Minibinder design against a Hymenobacter STAS/SEC14 domain protein

The target is a STAS/SEC14 domain-containing protein from an unclassified Hymenobacter.

Target sequence: MIFTRKSLYLQYHEPLKLLRWQWQGPLSQARFEEAFQELLFITLHYDVQRWMADTRGLPPLGPQEQAWLSEEWLPEFGLNTAVHHLALILPDSLHNQLILETALHEAHQYDCGLIQFFNCAPAALDWLTRSPDEAELLERQWQLSVGARKQVA

Starting binder: DDDDEIEEKLIEILEIAKEILKLFDSDSAKYNRPKIEKLIEMIKNGDDLSSVIFSAMLILFFLLRVVRDNPEAYELVDRFLDEVYGYR

In silico complex, binder last:
Amino acid sequence: MIFTRKSLYLQYHEPLKLLRWQWQGPLSQARFEEAFQELLFITLHYDVQRWMADTRGLPPLGPQEQAWLSEEWLPEFGLNTAVHHLALILPDSLHNQLILETALHEAHQYDCGLIQFFNCAPAALDWLTRSPDEAELLERQWQLSVGARKQVA
Amino acid sequence: DDDDEIEEKLIEILEIAKEILKLFDSDSAKYNRPKIEKLIEMIKNGDDLSSVIFSAMLILFFLLRVVRDNPEAYELVDRFLDEVYGYR
């Protein structure tokens, strides 16, 4: 199932309780907080266990987003969700990469399970899924839906 | 009025959720009990009800997972979640 919420493109794959998301659109502190709170809601609502964070579209984060992510959001994610596999596709910028790696290093205190960094979606899906066929299906569904939306936008 | 009735019901639900979490000694239970207390205080102070409703839903979804193996508690929390979801 592929859908949009706030500033996010999302794919939910129920057999693995796998949630994939990618940022879309401009950034502000309010938009960032709203989207990440929606991620918590979706993660809890569907009892998500496998997360695929595609951060390549994420605009540059400022100090306020970094502080909020670390101090407010990460404890909720780490302590309250059932996520045990987190694949992060590294952002395009070294600035955001450092911020996200620092936040996820801090997240280890909350026992978030296995965290892995990737350069591309196929690699992340190979790690998160049960077979190459399942990984290819999920990426194809994503490209047919989200790729088409980005082309029209 | 309707806002006063919603606020009273939210406080009632949140107080019961806090009491359920007292039965657990996990790090997540210890984290969430103060969060519930803060939400109750926000209602009493007249803070934004929309944000309280959203945060209450997050806690109730989490609580469903916590009480998963207790059918009586699960049914209670599920009913609370339906009520709070209806306040949106």

All structures and binding effects here come from computation, and none from measurement.

Candidate 1. Assuming the binder acquires R65->V, the complex is predicted to be far less stable. In the starting design, R65 on the binder's helix 3 hydrogen-bonds to the backbone of target N80 and lies against target A82. With valine, the model finds no reliable way to dock the binder. A short, branched side chain has neither arginine's reach nor its hydrogen-bond donors, and either loss could matter. The starting design remains the incumbent.

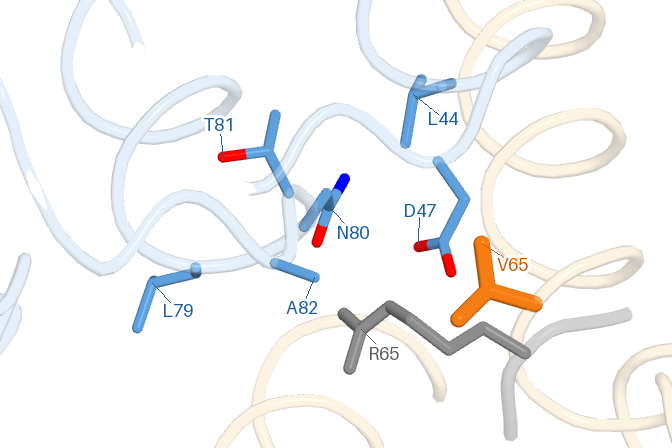
R65->V near target L44, N80 and A82, with the old side chain in gray, the new one in orange and target residues in blue. Throughout, dashed lines are the polar contacts of just the one model drawn; only those that persist from model to model count as bonds in the text.

Candidate 2. When it comes to R65->M, predicted binding gets much worse. Methionine retains much of arginine's length and flexibility, yet the binder again has no dependable placement. Since neither it nor valine can replace the bond to target N80, the likely requirement is arginine's polar, charged tip. R65 stays.

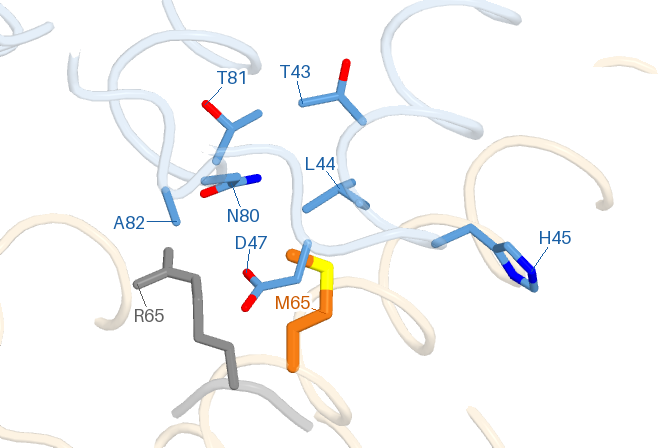
R65->M laid onto the earlier design's pose, near target L44, N80 and A82.

Candidate 3. R68->K — predicted call: about the same. R68, in a binder loop, forms a salt bridge with target D47 but also sits near the like charge of target K17. Lysine makes no lasting contact. The attraction and repulsion may roughly cancel, or both may be weak at this edge of the interface. The swap is not kept.

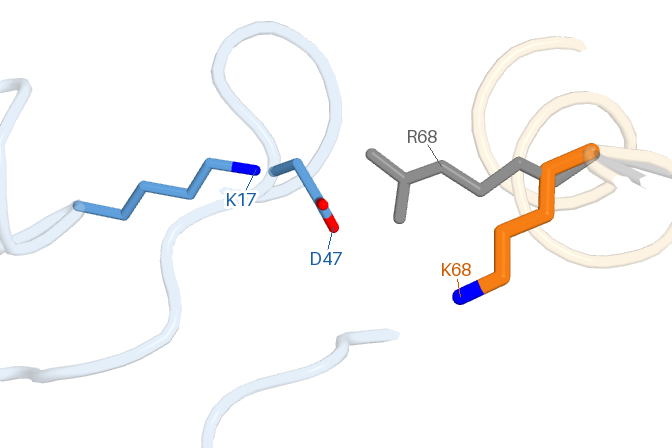
R68->K with target K17 and D47.

Candidate 4. F61->E is a predicted gain for binding. F61, on binder helix 3, rests against target F41, L44 and H45. Glutamate still touches these residues and adds a hydrogen bond to H45. Its methylene groups apparently supply enough nonpolar surface, while its carboxylate gives the histidine a partner that a phenyl ring cannot. Elsewhere, binder L58 moves from target L44 to L40, and binder Y31 loses its hydrogen bond to target E76. This candidate becomes the incumbent.

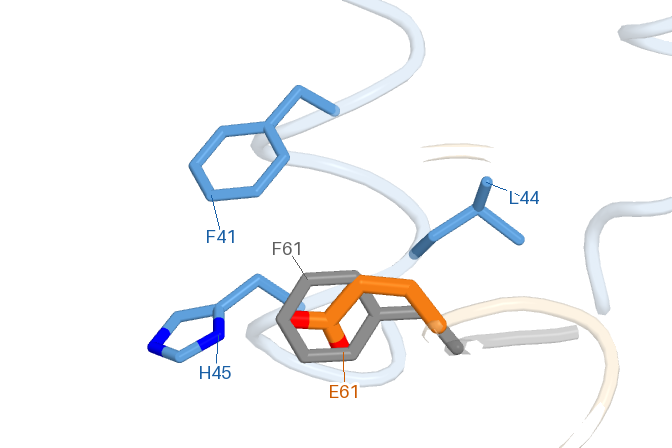
F61->E with target F41, L44 and H45.

Candidate 5. Predicted binding strength for the F54->L variant is far lower than for the incumbent. F54, on binder helix 3, lies against target Q37 and F41, and with leucine no convincing complex forms in the model. Leucine is also hydrophobic, so the position probably depends on the ring's broad, flat face beside F41. F54 is retained.

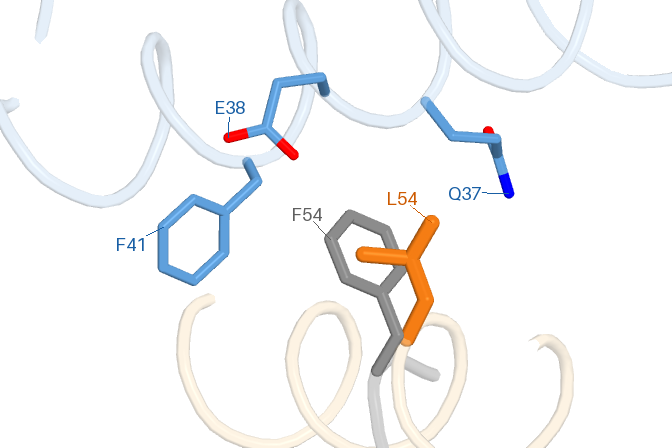
F54->L with target Q37, E38 and F41.

Candidate 6. If the binder takes on M57->A, the complex is expected to be much less stable. M57 is another helix 3 side chain pressed against target F41, and alanine makes no persistent contact. Methionine's flexible, sulfur-containing chain fits well against aromatic rings, and trimming it to a methyl plausibly leaves part of F41 uncovered. The incumbent stands.

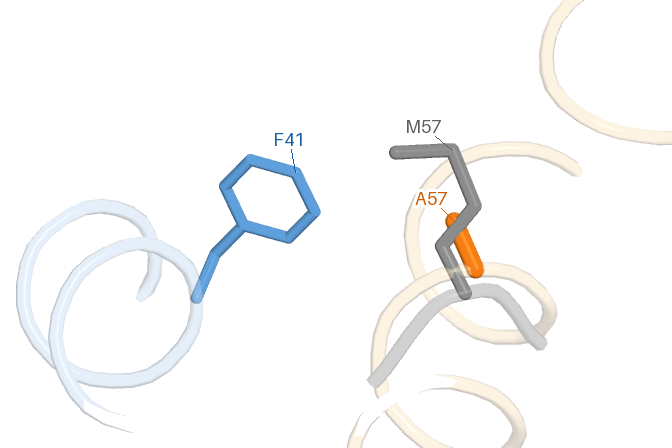
M57->A with target F41.

Candidate 7. With Y85->L, modelled binding gets worse. Y85 reaches from binder helix 4 to target F41, whereas leucine has no stable contact with the target. The salt bridge from binder R68 to target D47 also disappears. Candidate 3 gave up that bridge at no clear cost, so the lost contact with F41 is the likelier cause. The swap is set aside.

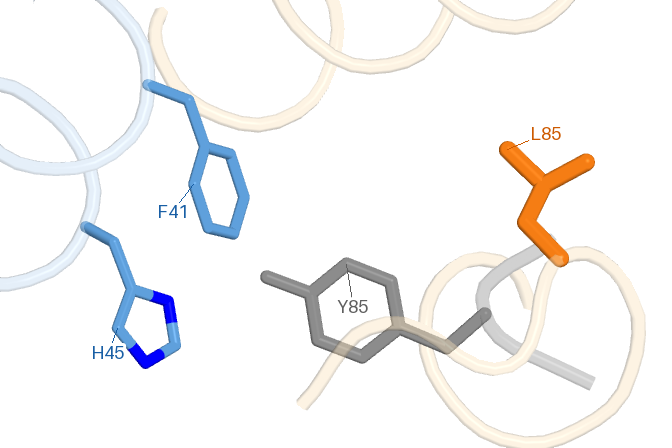
Y85->L with target F41 and H45.

Candidate 8. K35->Q + L58->K + F62->H + R65->Y — predicted call: far worse. In the incumbent, binder K35 forms a salt bridge with target E76, binder L58 meets target L40 and F41, binder F62 meets target L44 and N80, and binder R65 touches target A82. The variant has no trustworthy docked position. Placing a lysine charge against L40 and F41 looks costly, and replacing R65 has already fared badly, but the swaps cannot be judged separately. None is carried forward.

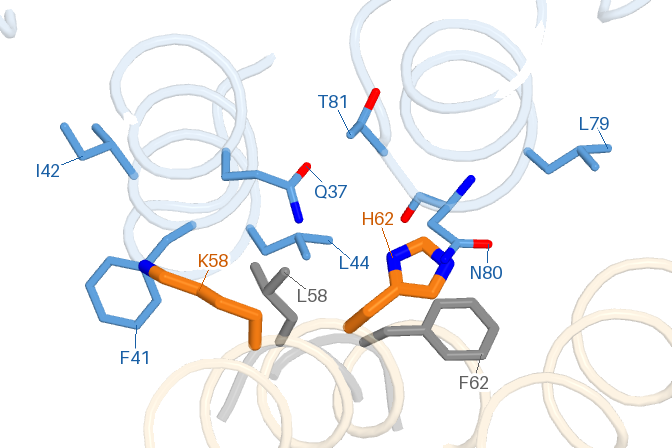
L58->K and F62->H laid onto the earlier design's pose, near target Q37, F41, L44 and N80.

Candidate 9. D27->V + Y31->K + M57->V + Y85->L is a large predicted loss for binding. On the incumbent's helix 2, D27 only grazes target L79, while Y31 lies across target P75, E76 and L79. Binder M57 and Y85 both contact target F41. The model cannot settle on a complex for the variant. Shrinking side chains around F41 while removing the ring from helix 2 may weaken both patches at once, though no single swap can be blamed. The incumbent is unchanged.

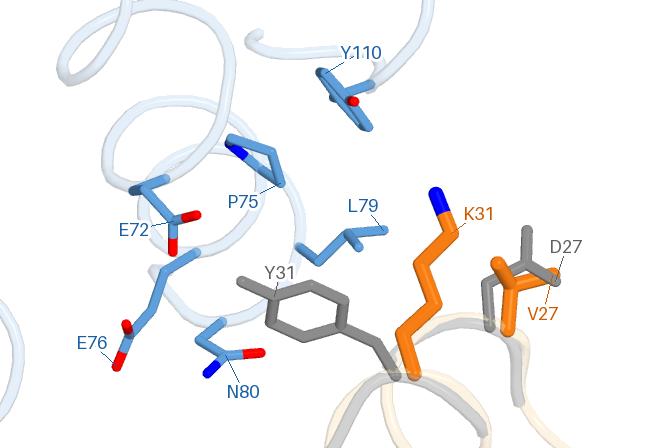
Y31->K and D27->V laid onto the earlier design's pose, near target E72, P75, E76 and L79.

Candidate 10. Binding for the D27->F + Y31->R + K35->Q + F62->I variant is predicted to be stronger than for the incumbent. Where binder D27 hardly reached target L79, F27 now covers target P75 and L79, the nonpolar surface that Y31 used to occupy. Binder R31 forms salt bridges with target E72 and E76, while Q35 gives up the bridge K35 made to E76. On helix 3, I62 touches target E76 in place of the L44 and N80 that F62 met.

The neighbors adjust too. Binder S28 gains hydrogen bonds to target E76 and N80, and binder N32 switches its hydrogen bond from N80 to E76. Binder R65 leaves target A82, and the bridge from binder R68 to target D47 goes. A reasonable reading is that helix 2 now matches the target better, with a ring on the nonpolar spot and a positive charge at the acidic one, but the credit belongs to the set. All four swaps enter the new incumbent.

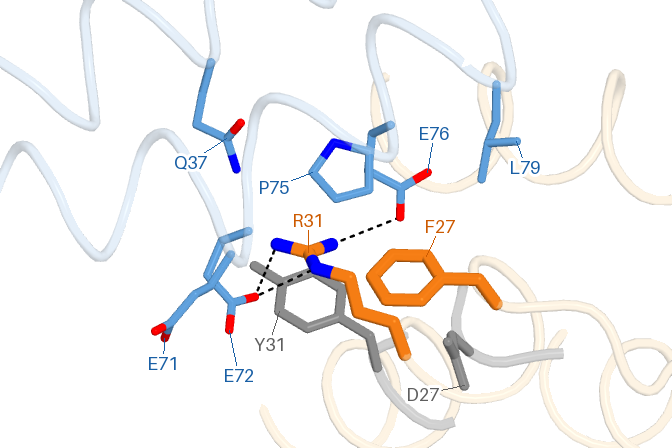
Y31->R and D27->F with the old binder laid onto the new pose, near target E72, P75, E76 and L79.

Candidate 11. Assuming the binder acquires L58->Y, the modelled complex is far less stable. L58 now nestles among target Q37, L40 and F41, and with tyrosine the binder finds no secure position. The larger, rigid ring and its hydroxyl may not fit a space that suits leucine. A preference for a compact nonpolar residue would also agree with candidate 8, which put lysine here. L58 stays.

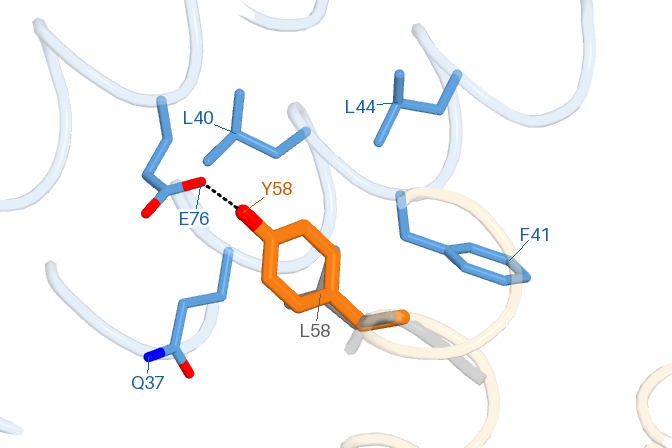
L58->Y with target Q37, L40, F41, L44 and E76.

Candidate 12. As for S51->R, predicted binding stays roughly where it was. Neither serine nor arginine at this helix 3 position holds a contact with the target, so the added charge seems to have no partner. Binder R31 picks up a hydrogen bond to the backbone of target E71, without evident benefit. The incumbent keeps serine.

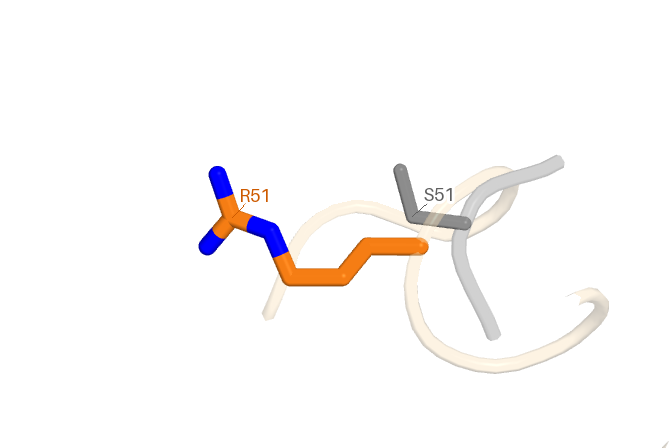
S51->R, with no target residue near enough to be drawn.

Candidate 13. Y85->L — predicted call: better. This swap hurt in candidate 7, but its surroundings have changed. Binder Y85 now rests on target H45 instead of F41, and leucine preserves that contact. Binder F27 adds contact with target E76, while binder R31 loses its bridge to E76 and binder R88 comes near the like charge of target R5. These mixed shifts do not clearly explain the gain, though leucine may be tolerated because position 85 no longer has to reach F41. This candidate becomes the incumbent.

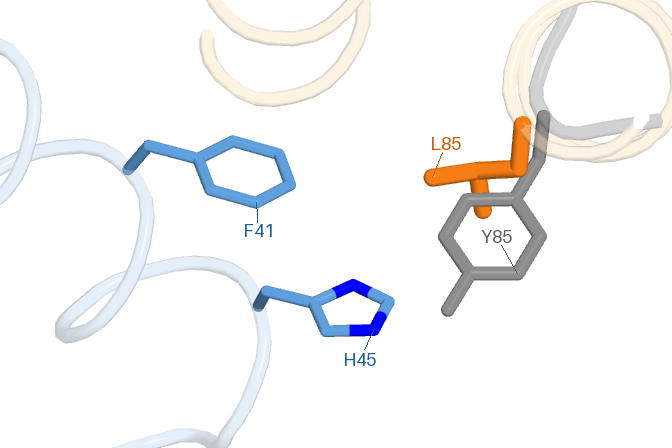
Y85->L with target F41 and H45.

Candidate 14. S51->R, now alongside L85, is essentially binding-neutral in the prediction. As before, neither the old nor the new side chain engages the target, which suggests that binder position 51 lies outside the working interface. The swap is not adopted.

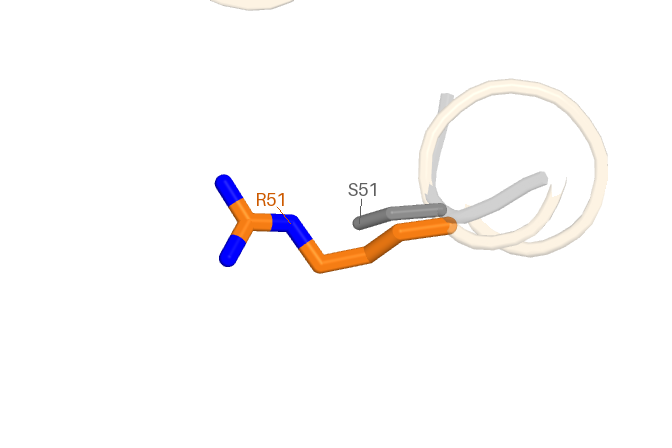
S51->R, with no target residue within drawing range.

Candidate 15. Expected binding strength for the S28->K + R31->Y + N32->R + F54->R variant is far below the incumbent's. The swaps replace binder S28 and N32, which hydrogen-bond to target E76 (S28 also to N80), and binder R31, which pairs with target E72. They also remove the F54 ring from target Q37, E38 and F41. No credible docked arrangement remains. Although the target is acidic here, long cations may be unable to reproduce the close bonds of small polar residues, and losing F54 could be enough by itself. The incumbent holds.

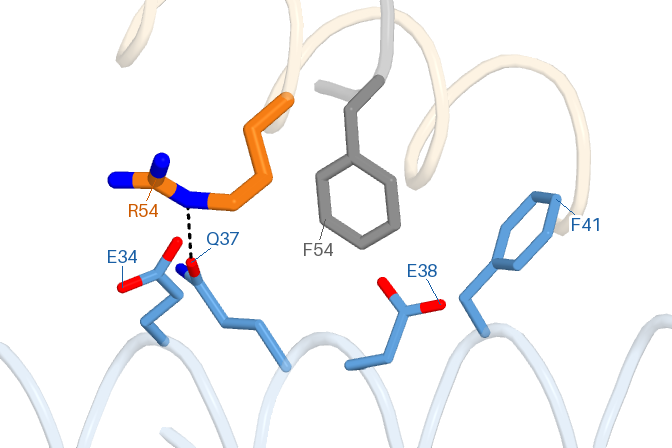
F54->R with target E34, Q37, E38 and F41.

Candidate 16. Should the binder acquire R31->H + N32->R + E61->Q + I62->Q, the complex is predicted to be much less stable. In the incumbent, R31 bridges to target E72, N32 bonds to target E76, E61 bonds to target H45, and I62 leans on E76. The model cannot place the variant with any certainty. Histidine is shorter than arginine and mostly neutral, and glutamine lacks glutamate's charge, so polar pairings on both helices may weaken. N32->R also appeared in candidate 15, but never alone, so its share is unknown. These swaps are dropped.

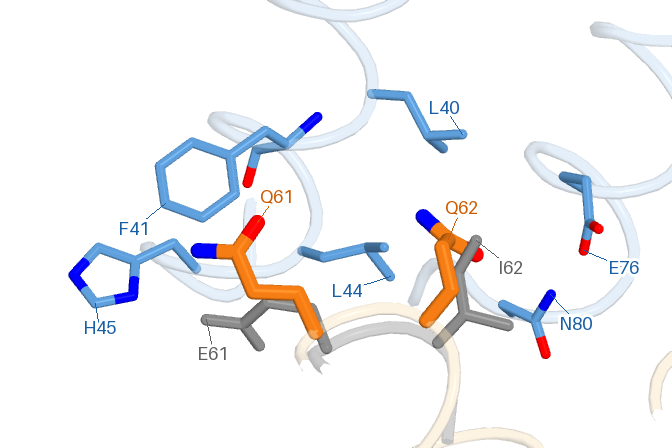
I62->Q and E61->Q laid onto the earlier design's pose, near target F41, L44, H45, E76 and N80.

Candidate 17. When it comes to F54->L on this incumbent, computed binding gets much worse. Unlike in candidate 5, the binder still docks, with leucine touching target E38 and F41, but the contact F54 made with target Q37 is gone. A large penalty in both backgrounds suggests that the full ring is needed to span this surface. F54 stays.

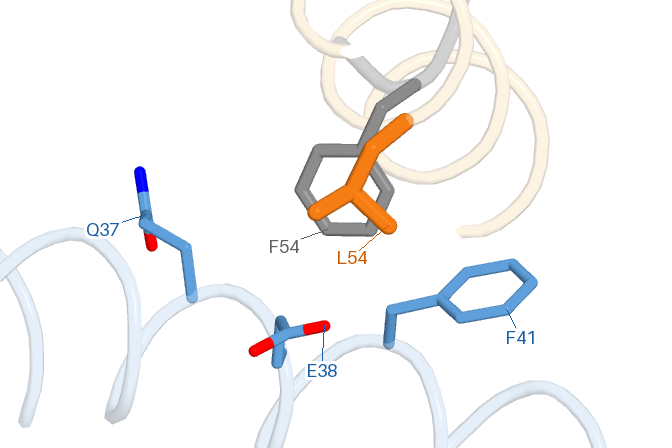
F54->L with target Q37, E38 and F41.

The best design overall is candidate 13, which carries D27->F + Y31->R + K35->Q + F61->E + F62->I + Y85->L. It is predicted to bind far better than the starting design, and its interface is modelled with confidence.

Final binder: DDDDEIEEKLIEILEIAKEILKLFDSFSAKRNRPQIEKLIEMIKNGDDLSSVIFSAMLILEILLRVVRDNPEAYELVDRFLDEVLGYR

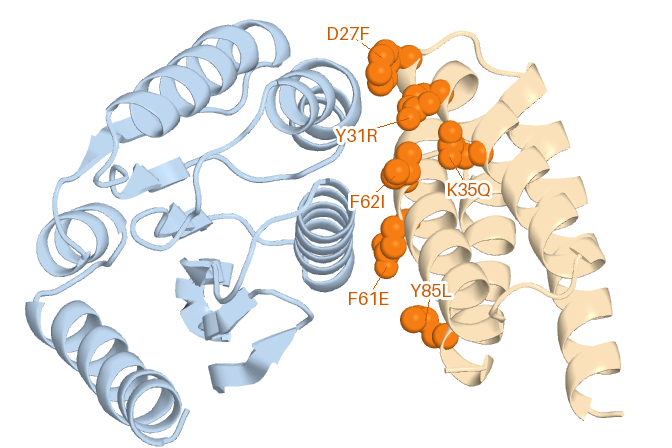
The whole final complex, with the target in pale blue, the binder in pale orange and side chains that differ from the start as orange spheres.

The predictions favor a binder that covers the surface around target F41 with helix 3, using an aromatic ring at 54, a long nonpolar side chain at 57 and a compact leucine at 58. Beside this patch, they prefer glutamate at binder 61, where it hydrogen-bonds to target H45. They also favor arginine at binder 65, which in the final design bonds to the backbone of target L44 and lies against L44 and N80. Leucine at binder 85 is favored in the setting where that position rests on H45, but not where tyrosine reaches F41.

At the other patch, the favored arrangement puts binder F27 over target P75 and L79, binder R31 at target E72, the small polar binder residues S28 and N32 at target E76, and binder I62 against that same glutamate. These positions are supported as a group, not one by one. Binder positions 51 and 68 seem indifferent to the swaps tried. The predictions argue against shrinking binder F54 or M57, putting tyrosine at 58, making 65 nonpolar, or replacing several of the polar contacts at once.